Interviewer: How does a binder cover a greasy patch of beta sheet while satisfying the charged and polar groups around its rim? That is the problem posed by small ribosomal subunit protein bS6 from Buchnera aphidicola subsp. Baizongia pistaciae.

The target sequence is: MRHYEIILLIHPDCSEKLPIMIEKFKKLVIGYKGRIHRLEDWGRRQLAYSINKLHKAHYFLMNIEVPSNCIQDLSNTFRYDDLVIRNIIMHVKKSVTEISPMLKSKEDKLDKKDRVVVS

The starting minibinder, 94 residues long, is: SEELEKKFEKFLEKYLDRYEFESEEIKKLLFETHKEIFKELKKFKEKNPSEEEFNKYEEKVFKKKEKEKKLTKKQKLFGSTFLAPLIRAFLKNN

Folding the sequences together gives this model.
């Protein structure tokens, strides 16, 4: 069991499919007897540089505690999902449960409904 | 202005300590790279650019610094995905 922090970049026009995608990922984690420590919906945000001619993406953050074989399955799931345009998985020393700085700005007050389910 | 840069440096150092990088050299490289990116973006923001002007400049600065520092693909992805939104949030909140 190791702690991971994952950011998913989802196609910006497909944000309404995000709840279904998230439930799929949560089931995979729970199936490996893992834990989900933090889920944050950062909404659509400007990319630092374009990806596949897209200038924005829907950002979604996960902090999970899972065995290494779960990460392999998650990585494959992300790669085969056409709506996931990028995924980055980082090892972290311990999972963070605190709200990210990105959610403390004025813009993030408009996304409160999406954040109520987080952590 | 220098106060904001120092505030960001302190935040970034603490933030990067959360991750298990392959070496301390990689962590230091990412720290220095994004500290420099923050300084350039902060200076440009002081000129009151439009959102579109800022977006174009941000892309230019990231690509420039990633090339100068010879970051690997994984290091570029971490910086542009994890750190770029933090830099924007820091500039907006201050």
């Amino acid at each position: 069991m190791r702690h991971y922090e994952i950011i998913l970049l989802i196609h910006p026009d497909c944000s309404e499919k995000l709840p279904i995608m998230i439930e799929k990922f949560k089931k995979l984690v729970i199936g490996y007897k893992g834990r989900i420590h933090r889920l944050e919906d950062w909404g659509r945000r400007q990319l630092a540089y374009s990806i596949n001619k897209l200038h924005k993406a829907h950002y979604f953050l996960m902090n999970i505690e899972v065995p290494s074989n779960c990460i392999q399955d998650l990585s494959n799931t992300f790669r085969y999902d056409d709506l996931v345009i990028r995924n980055i998985i980082m090892h972290v020393k311990k999972s963070v449960t605190e709200i990210s700085p990105m959610l403390k700005s004025k813009e993030d007050k408009l996304d409160k409904k999406d954040r109520v389910v987080v952590s | 202005s220098e106060e904001l840069e120092k505030k960001f440096e302190k935040f970034l150092e603490k933030y990067l300590d959360r991750y298990e990088f392959e070496s301390e050299e990689i962590k230091k490289l990412l720290f220095e790279t994004h500290k420099e990116i923050f300084k350039e973006l902060k200076k440009f923001k002081e000129k009151n650019p439009s959102e579109e002007e800022f977006n174009k400049y941000e892309e230019k600065v990231f690509k420039k610094k990633e090339k100068e520092k010879k970051l690997t693909k994984k290091q570029k992805l971490f910086g542009s995905t994890f750190l770029a939104p933090l830099i924007r949030a820091f500039l907006k909140n201050n």

Designer: All structures and outcomes here are computed, and none is confirmed by experiment. The binder's helix 4 lies across the target's I7, L9, I88 and M90. Helix 3 meets the target's Q46, A48 and Y49, while the end of helix 1 and the following loop run alongside its H91 and K93.

Interviewer: Do F62→M and R88→T make this a better or a worse binder?

Designer: A worse one, by prediction. In helix 3, F62 rests against the target's A48 and Y49, whereas methionine reaches only Y49. In helix 4, threonine loses arginine's contact with target Q46. Thinner packing may be the cause, but neither mutation can be blamed alone.

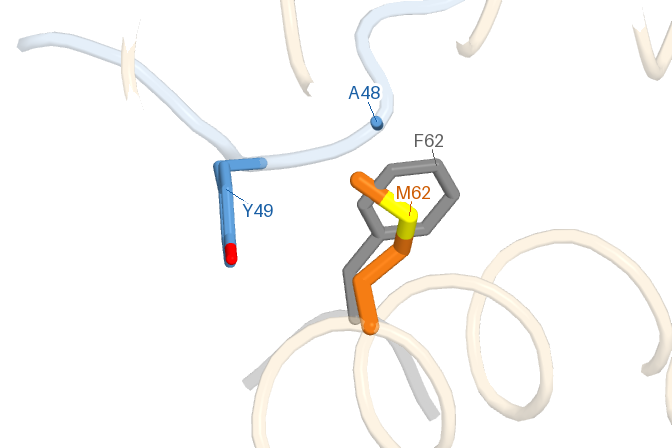
F62→M beside target A48 and Y49, with the old side chain gray, the new one orange and target residues blue. In every panel, a dashed line is a polar contact in that particular model; the discussion ignores those that don't recur across predictions.

Interviewer: Are E58→W and E66→V likely to harm binding?

Designer: No, they are predicted to be neutral. Both sit in helix 3. Tryptophan touches target A48 just as glutamate does, so its bulk finds no new partner, and valine gives up a hydrogen bond to target Y49. The starting design remains the incumbent, our best so far.

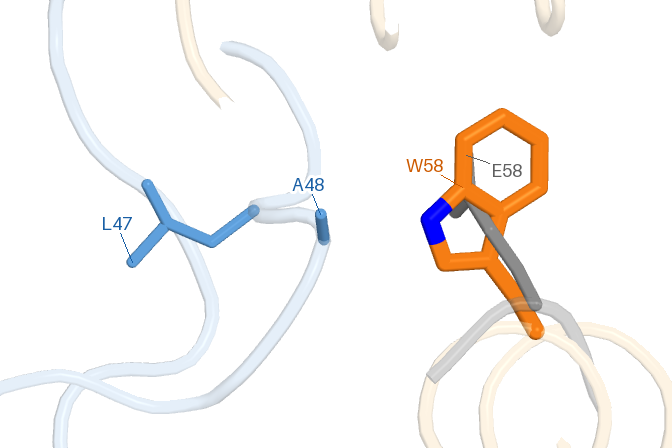
E58→W beside target L47 and A48.

Interviewer: Say we put N55→D into the binder. Gain, loss, or no real change?

Designer: A predicted loss. This helix 3 asparagine hydrogen bonds to target Q46. Aspartate stays against Q46 and forms a salt bridge with target K109, but the hydrogen bond disappears. An amide can both donate and accept hydrogen bonds, which may suit the target's glutamine better.

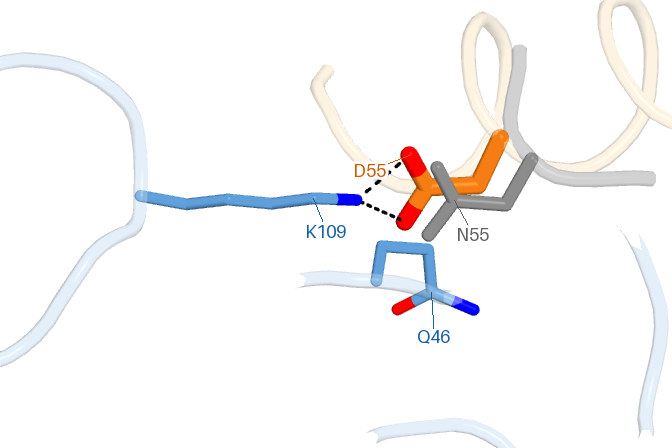
N55→D with target Q46 and K109.

Interviewer: Is the binder better or worse with R18→Q and E58→Y?

Designer: Neither; its modelled binding stays comparable. At the end of helix 1, glutamine drops arginine's salt bridge to target E5, but also removes a positive charge near target R38, so the effects may offset. The backbone hydrogen bond to target K93 survives, and tyrosine at 58 simply keeps the contact with target A48.

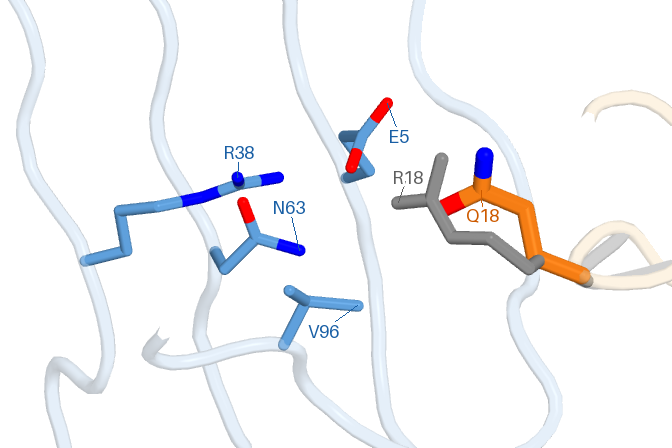
R18→Q among target E5, R38, N63 and V96.

Interviewer: Is R18→K likely to be harmful?

Designer: No, the expected effect is neutral. Lysine reproduces both the attraction to target E5 and the unfavorable proximity to R38, while losing touch with V96. The starting design stays.

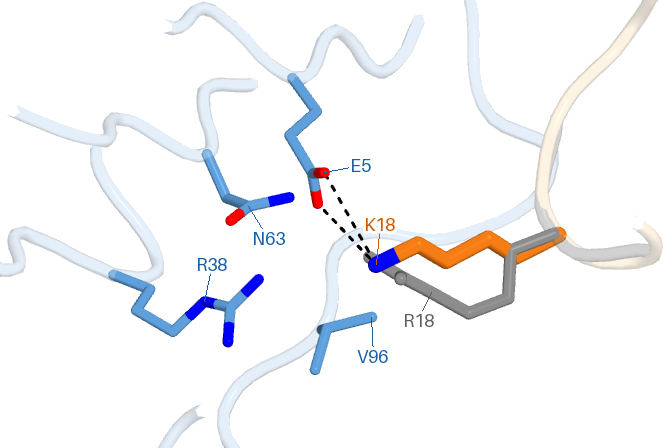
R18→K among target E5, R38, N63 and V96.

Interviewer: Suppose we introduce E66→I. Gain, loss, or no real change?

Designer: A slight predicted gain, and it enters the incumbent. Isoleucine loses the hydrogen bond to target Y49 and has no lasting contact of its own. Elsewhere, binder K74 gains a hydrogen bond to the backbone of target I89. The contacts at 66 itself don't explain the improvement.

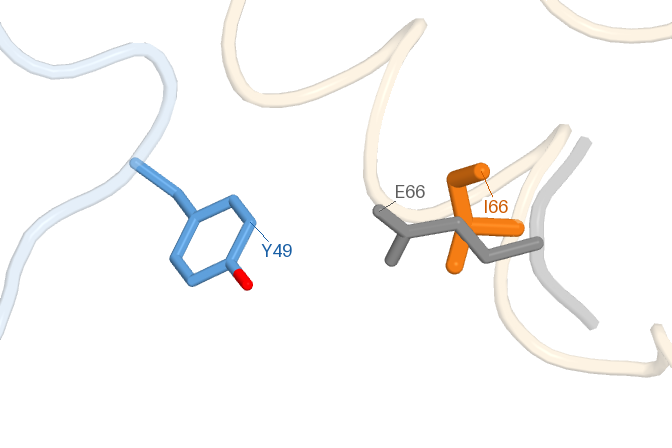
E66→I near target Y49.

Interviewer: Do T81→I and A89→N turn that incumbent into a better or a worse binder?

Designer: A better one in the predictions, so both helix 4 mutations carry forward. Threonine at 81 touches target I7, L9 and I88; isoleucine nestles among L9, L47, Y49, I51 and Y59, with its backbone hydrogen bonded to Y59. Alanine at 89 only grazes target M102, whereas asparagine lies against it and hydrogen bonds to S105 and the backbone of P101. Hydrocarbon in a greasy hollow and an amide at the polar rim both make sense, though this trial cannot divide the credit.

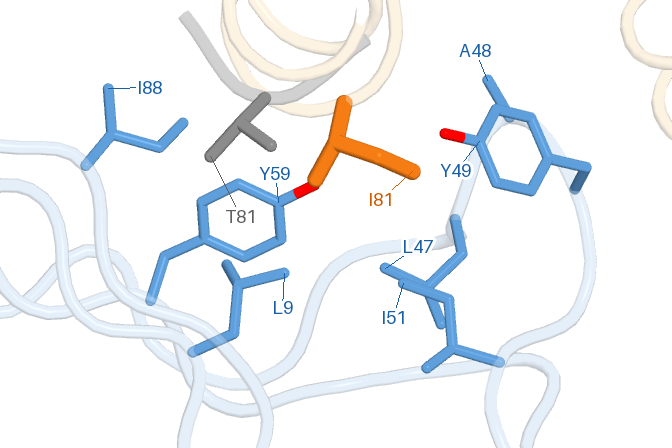
T81→I among target L9, L47, Y49, I51, Y59 and I88.

Interviewer: Is E20→L likely to hurt binding?

Designer: Yes, it is predicted to be harmful. This loop glutamate forms a salt bridge with target R2. Leucine forfeits that, keeps the backbone pairing with target H91 and adds contact with V92. The contacts don't settle whether the cost comes from charge, leucine's shape or shifts elsewhere.

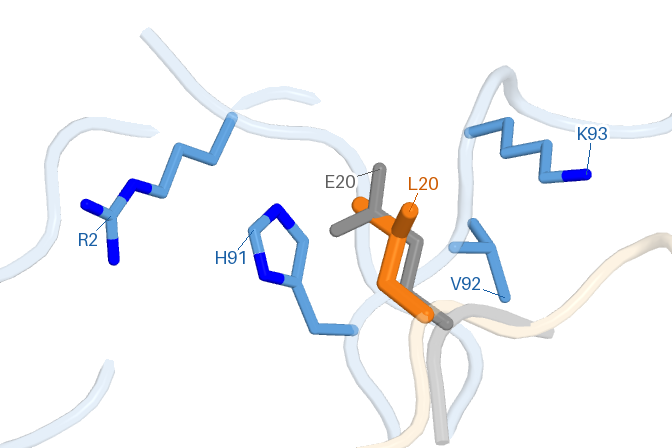
E20→L with target R2, H91, V92 and K93.

Interviewer: Say we combine E20→T and I81→L. Gain, loss, or little change?

Designer: A computed loss. Threonine adds a hydrogen bond to target H91 but lacks the bridge to R2. Leucine at 81 keeps target L9, yet trades L47, Y49 and I51 for R86 and I88. Branching may matter as well as greasiness there, although either mutation could be responsible.

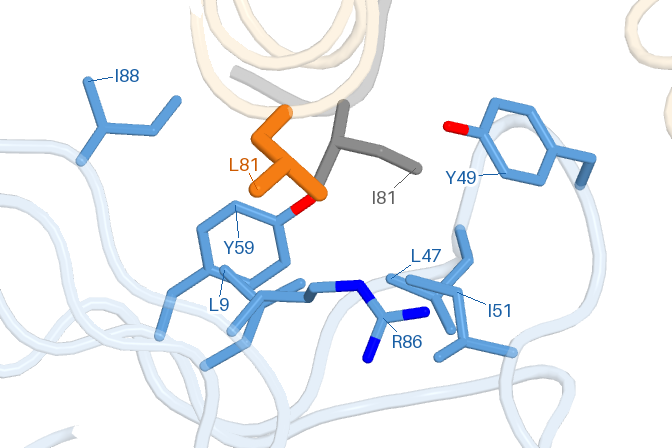
I81→L among target L9, L47, Y49, I51, R86 and I88.

Interviewer: Would E59→Q with K92→L give a better or a worse binder?

Designer: Neither; predicted binding is comparable. In helix 3, glutamine retains the contacts with target A48 and Y49 and adds a hydrogen bond to the L47 backbone. In helix 4, leucine removes a like charge near target K109, along with the contact. Both look sensible locally, but neither is kept.

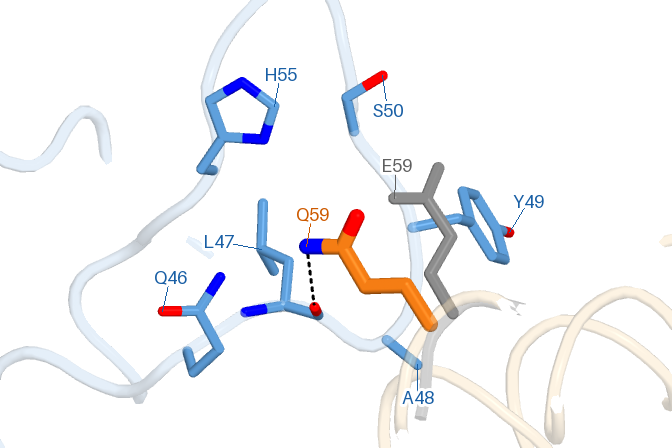
E59→Q beside target L47, A48 and Y49.

Interviewer: Are R18→M and F62→S likely to do harm?

Designer: Yes, slight harm is predicted. Methionine keeps only the backbone bond to target K93, and serine scarcely reaches target A48, where phenylalanine sits snugly. Since the earlier design with glutamine at 18 tolerates losing the charge, I suspect the missing ring, but it isn't isolated.

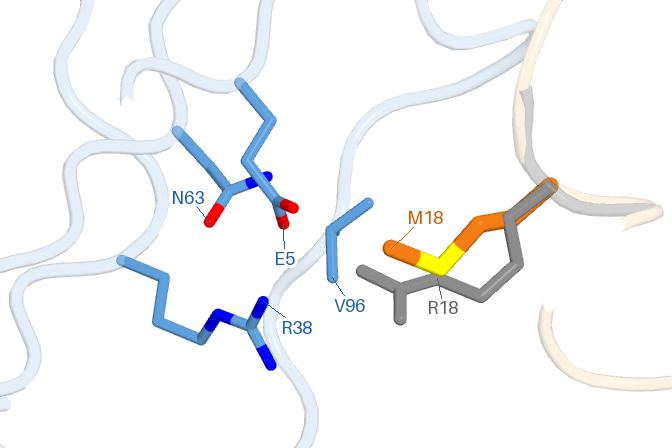
R18→M among target E5, R38, N63 and V96.

Interviewer: Say we build in E58→S and A84→M. Gain, loss, or no real change?

Designer: A predicted gain, and both join the incumbent. Serine abandons glutamate's glancing contacts with target Q46, L47 and A48. From helix 4, methionine settles against A48, which alanine only brushes. Binder I81 also picks up target I7 and I88, and binder F62 reaches target Y49. The pair may let the two helices seat more closely.

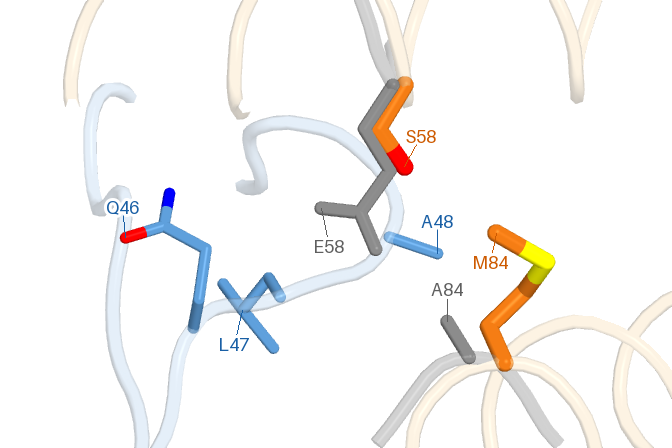
A84→M and E58→S beside target Q46, L47 and A48.

Interviewer: Do R18→K and M84→A leave the binder better or worse?

Designer: Worse, as modelled. Lysine preserves arginine's contacts, and alanine still touches target A48. However, binder I81 loses target I7 and I88, and binder F62 loses target Y49. That suggests methionine supports packing beyond its own contact, though two things change here.

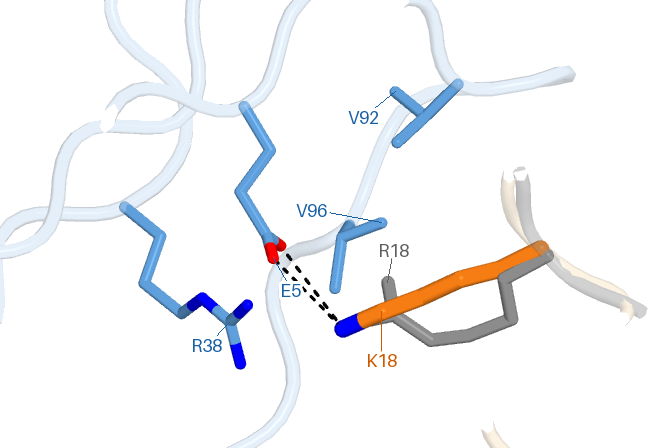
R18→K with target E5, R38, V92 and V96.

Interviewer: Is E59→H likely to be harmful to binding?

Designer: Yes, harm is expected. Histidine keeps target A48 and Y49 and adds hydrogen bonds to Q46 and the L47 backbone. Some contacts slip elsewhere, including binder K63 against target Y49, but they give no clear explanation. Extra hydrogen bonds don't guarantee a better interface.

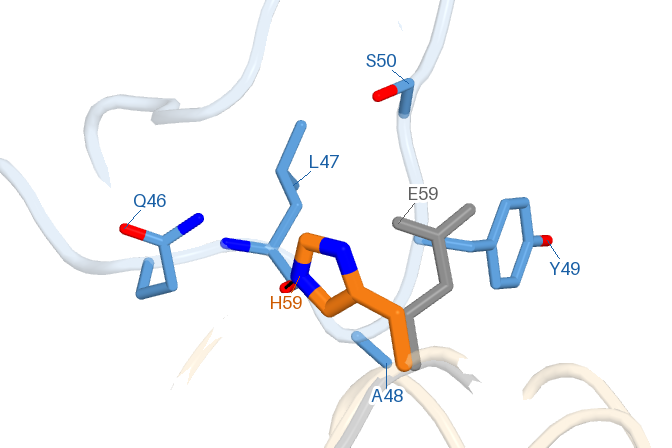
E59→H beside target Q46, L47, A48 and Y49.

Interviewer: Suppose we make N55→K. Gain, loss, or no real change?

Designer: A slight computed loss. Lysine still lies against target Q46 but doesn't hydrogen bond to it. Aspartate loses the same bond with the opposite charge, so I infer that this position prefers the neutral amide.

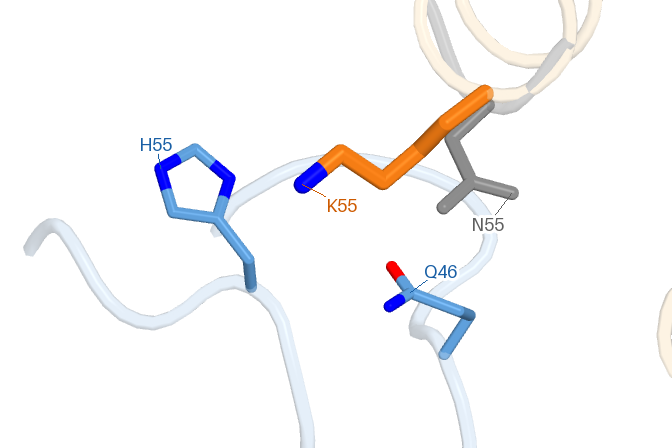
N55→K near target Q46 and H55.

Interviewer: On this incumbent, does R18→K alone make a better or a worse binder?

Designer: Neither; the prediction stays comparable, and arginine remains. Lysine again holds the salt bridge to target E5 and the backbone bond to K93. This points to M84→A as the damaging half of the earlier pair.

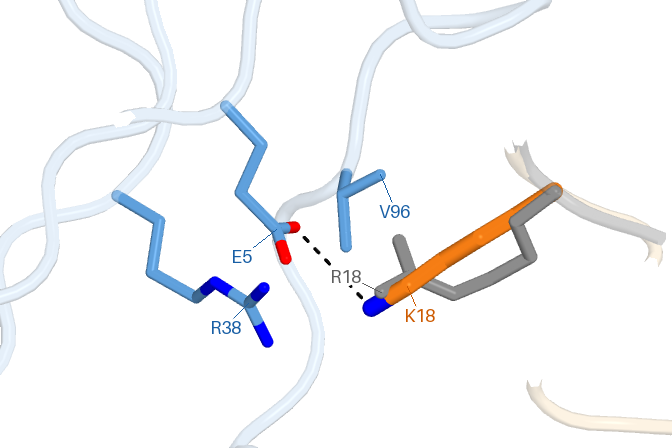
R18→K with target E5, R38 and V96.

Interviewer: Are Y19→W and K92→W likely to hurt?

Designer: Yes, they are predicted to weaken binding. In the loop, tryptophan keeps tyrosine's contacts with target M90 and V92 but loses the hydrogen bond to E5, and neighboring binder F21 comes away from M90. Position 92 has no stable partner before or after. That makes 19 the likelier culprit, without proving it.

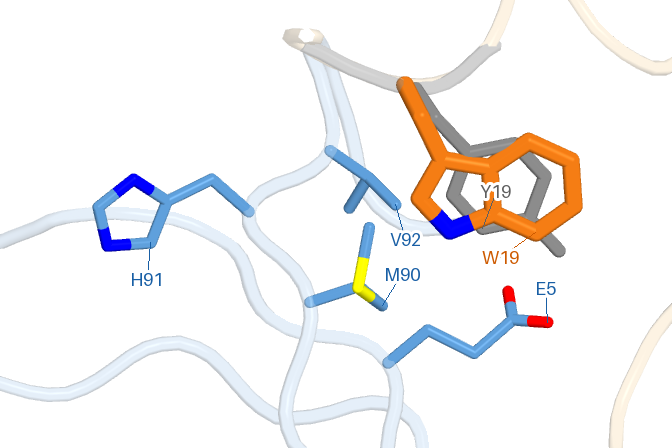
Y19→W among target E5, M90, H91 and V92.

Interviewer: Say we pair R18→K with E20→V. Gain, loss, or no real change?

Designer: No real change is predicted, so the incumbent stands. Lysine behaves as before. Valine loses the salt bridge to target R2, retains the backbone pairing with H91 and leans on V92 and K93. The bridge therefore seems dispensable in this setting. Leucine makes similar contacts yet fares worse in an earlier incumbent, a difference the contacts leave unexplained.

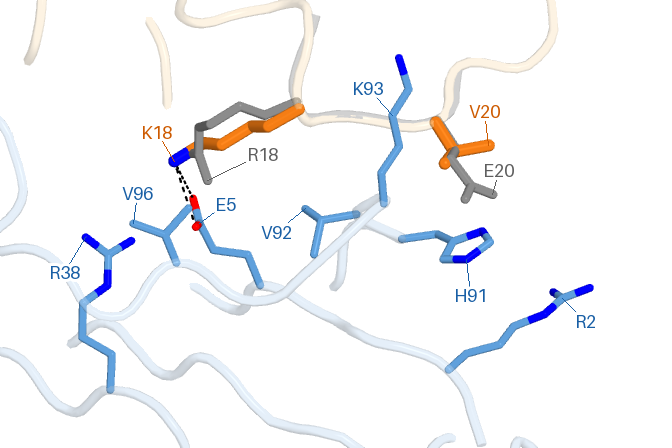
R18→K and E20→V with target R2, E5, R38, H91, V92 and K93.

Interviewer: Does E59→A make the binder better or worse?

Designer: Neither; computed binding is about the same, and glutamate stays. Alanine lets go of target A48 but still meets Y49. Apparently this position needs neither a charge nor a long side chain, so histidine's difficulty may lie in fitting its ring.

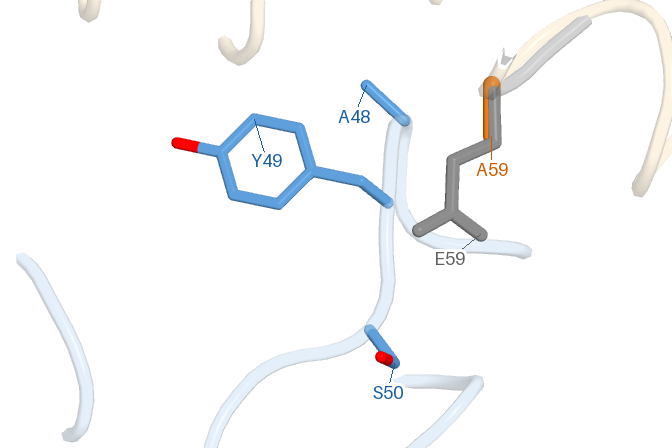
E59→A beside target A48, Y49 and S50.

Interviewer: Which design comes out best overall?

Designer: The one carrying E58→S, E66→I, T81→I, A84→M and A89→N. Its predicted binding is far better than the starting design's, and its interface is modelled with confidence.

Its sequence is: SEELEKKFEKFLEKYLDRYEFESEEIKKLLFETHKEIFKELKKFKEKNPSEEEFNKYSEKVFKKKIKEKKLTKKQKLFGSIFLMPLIRNFLKNN

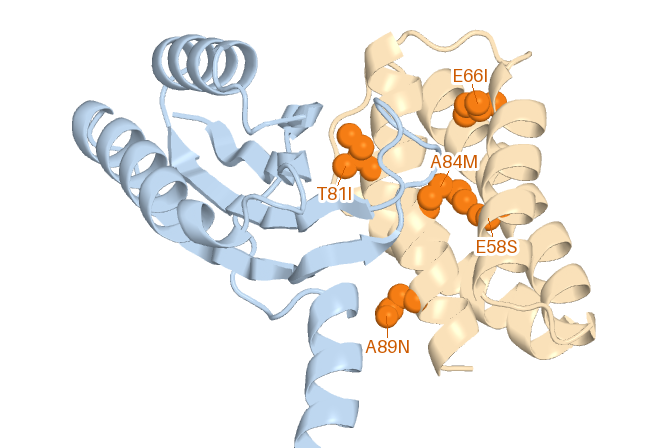
The whole final complex, with the target pale blue, the binder pale orange and side chains that differ from the start as orange spheres.

Interviewer: So what does this target want from a binder?

Designer: The predictions favor a hydrophobic face on helix 4, with F78, I81 and F82 covering the target's I7, L9, I88 and M90, and methionine at 84 against its A48. An aromatic ring at binder position 62 appears useful beside target Y49. At the rim, they favor neutral hydrogen bonding groups: binder N55 for target Q46, Y19 for target E5, and N89 for target P101 and S105. The evidence for 19, 62, 81 and 89 comes from paired mutations, so those preferences are less certain.

Binder positions 18 and 20 pair their backbones with target K93 and H91 in every variant. Arginine or lysine serves at 18, and glutamate is a sound choice at 20, with valine tolerated alongside K18. The predictions argue against aspartate or lysine at 55, histidine at 59, leucine at 20 and trimming 84 back to alanine.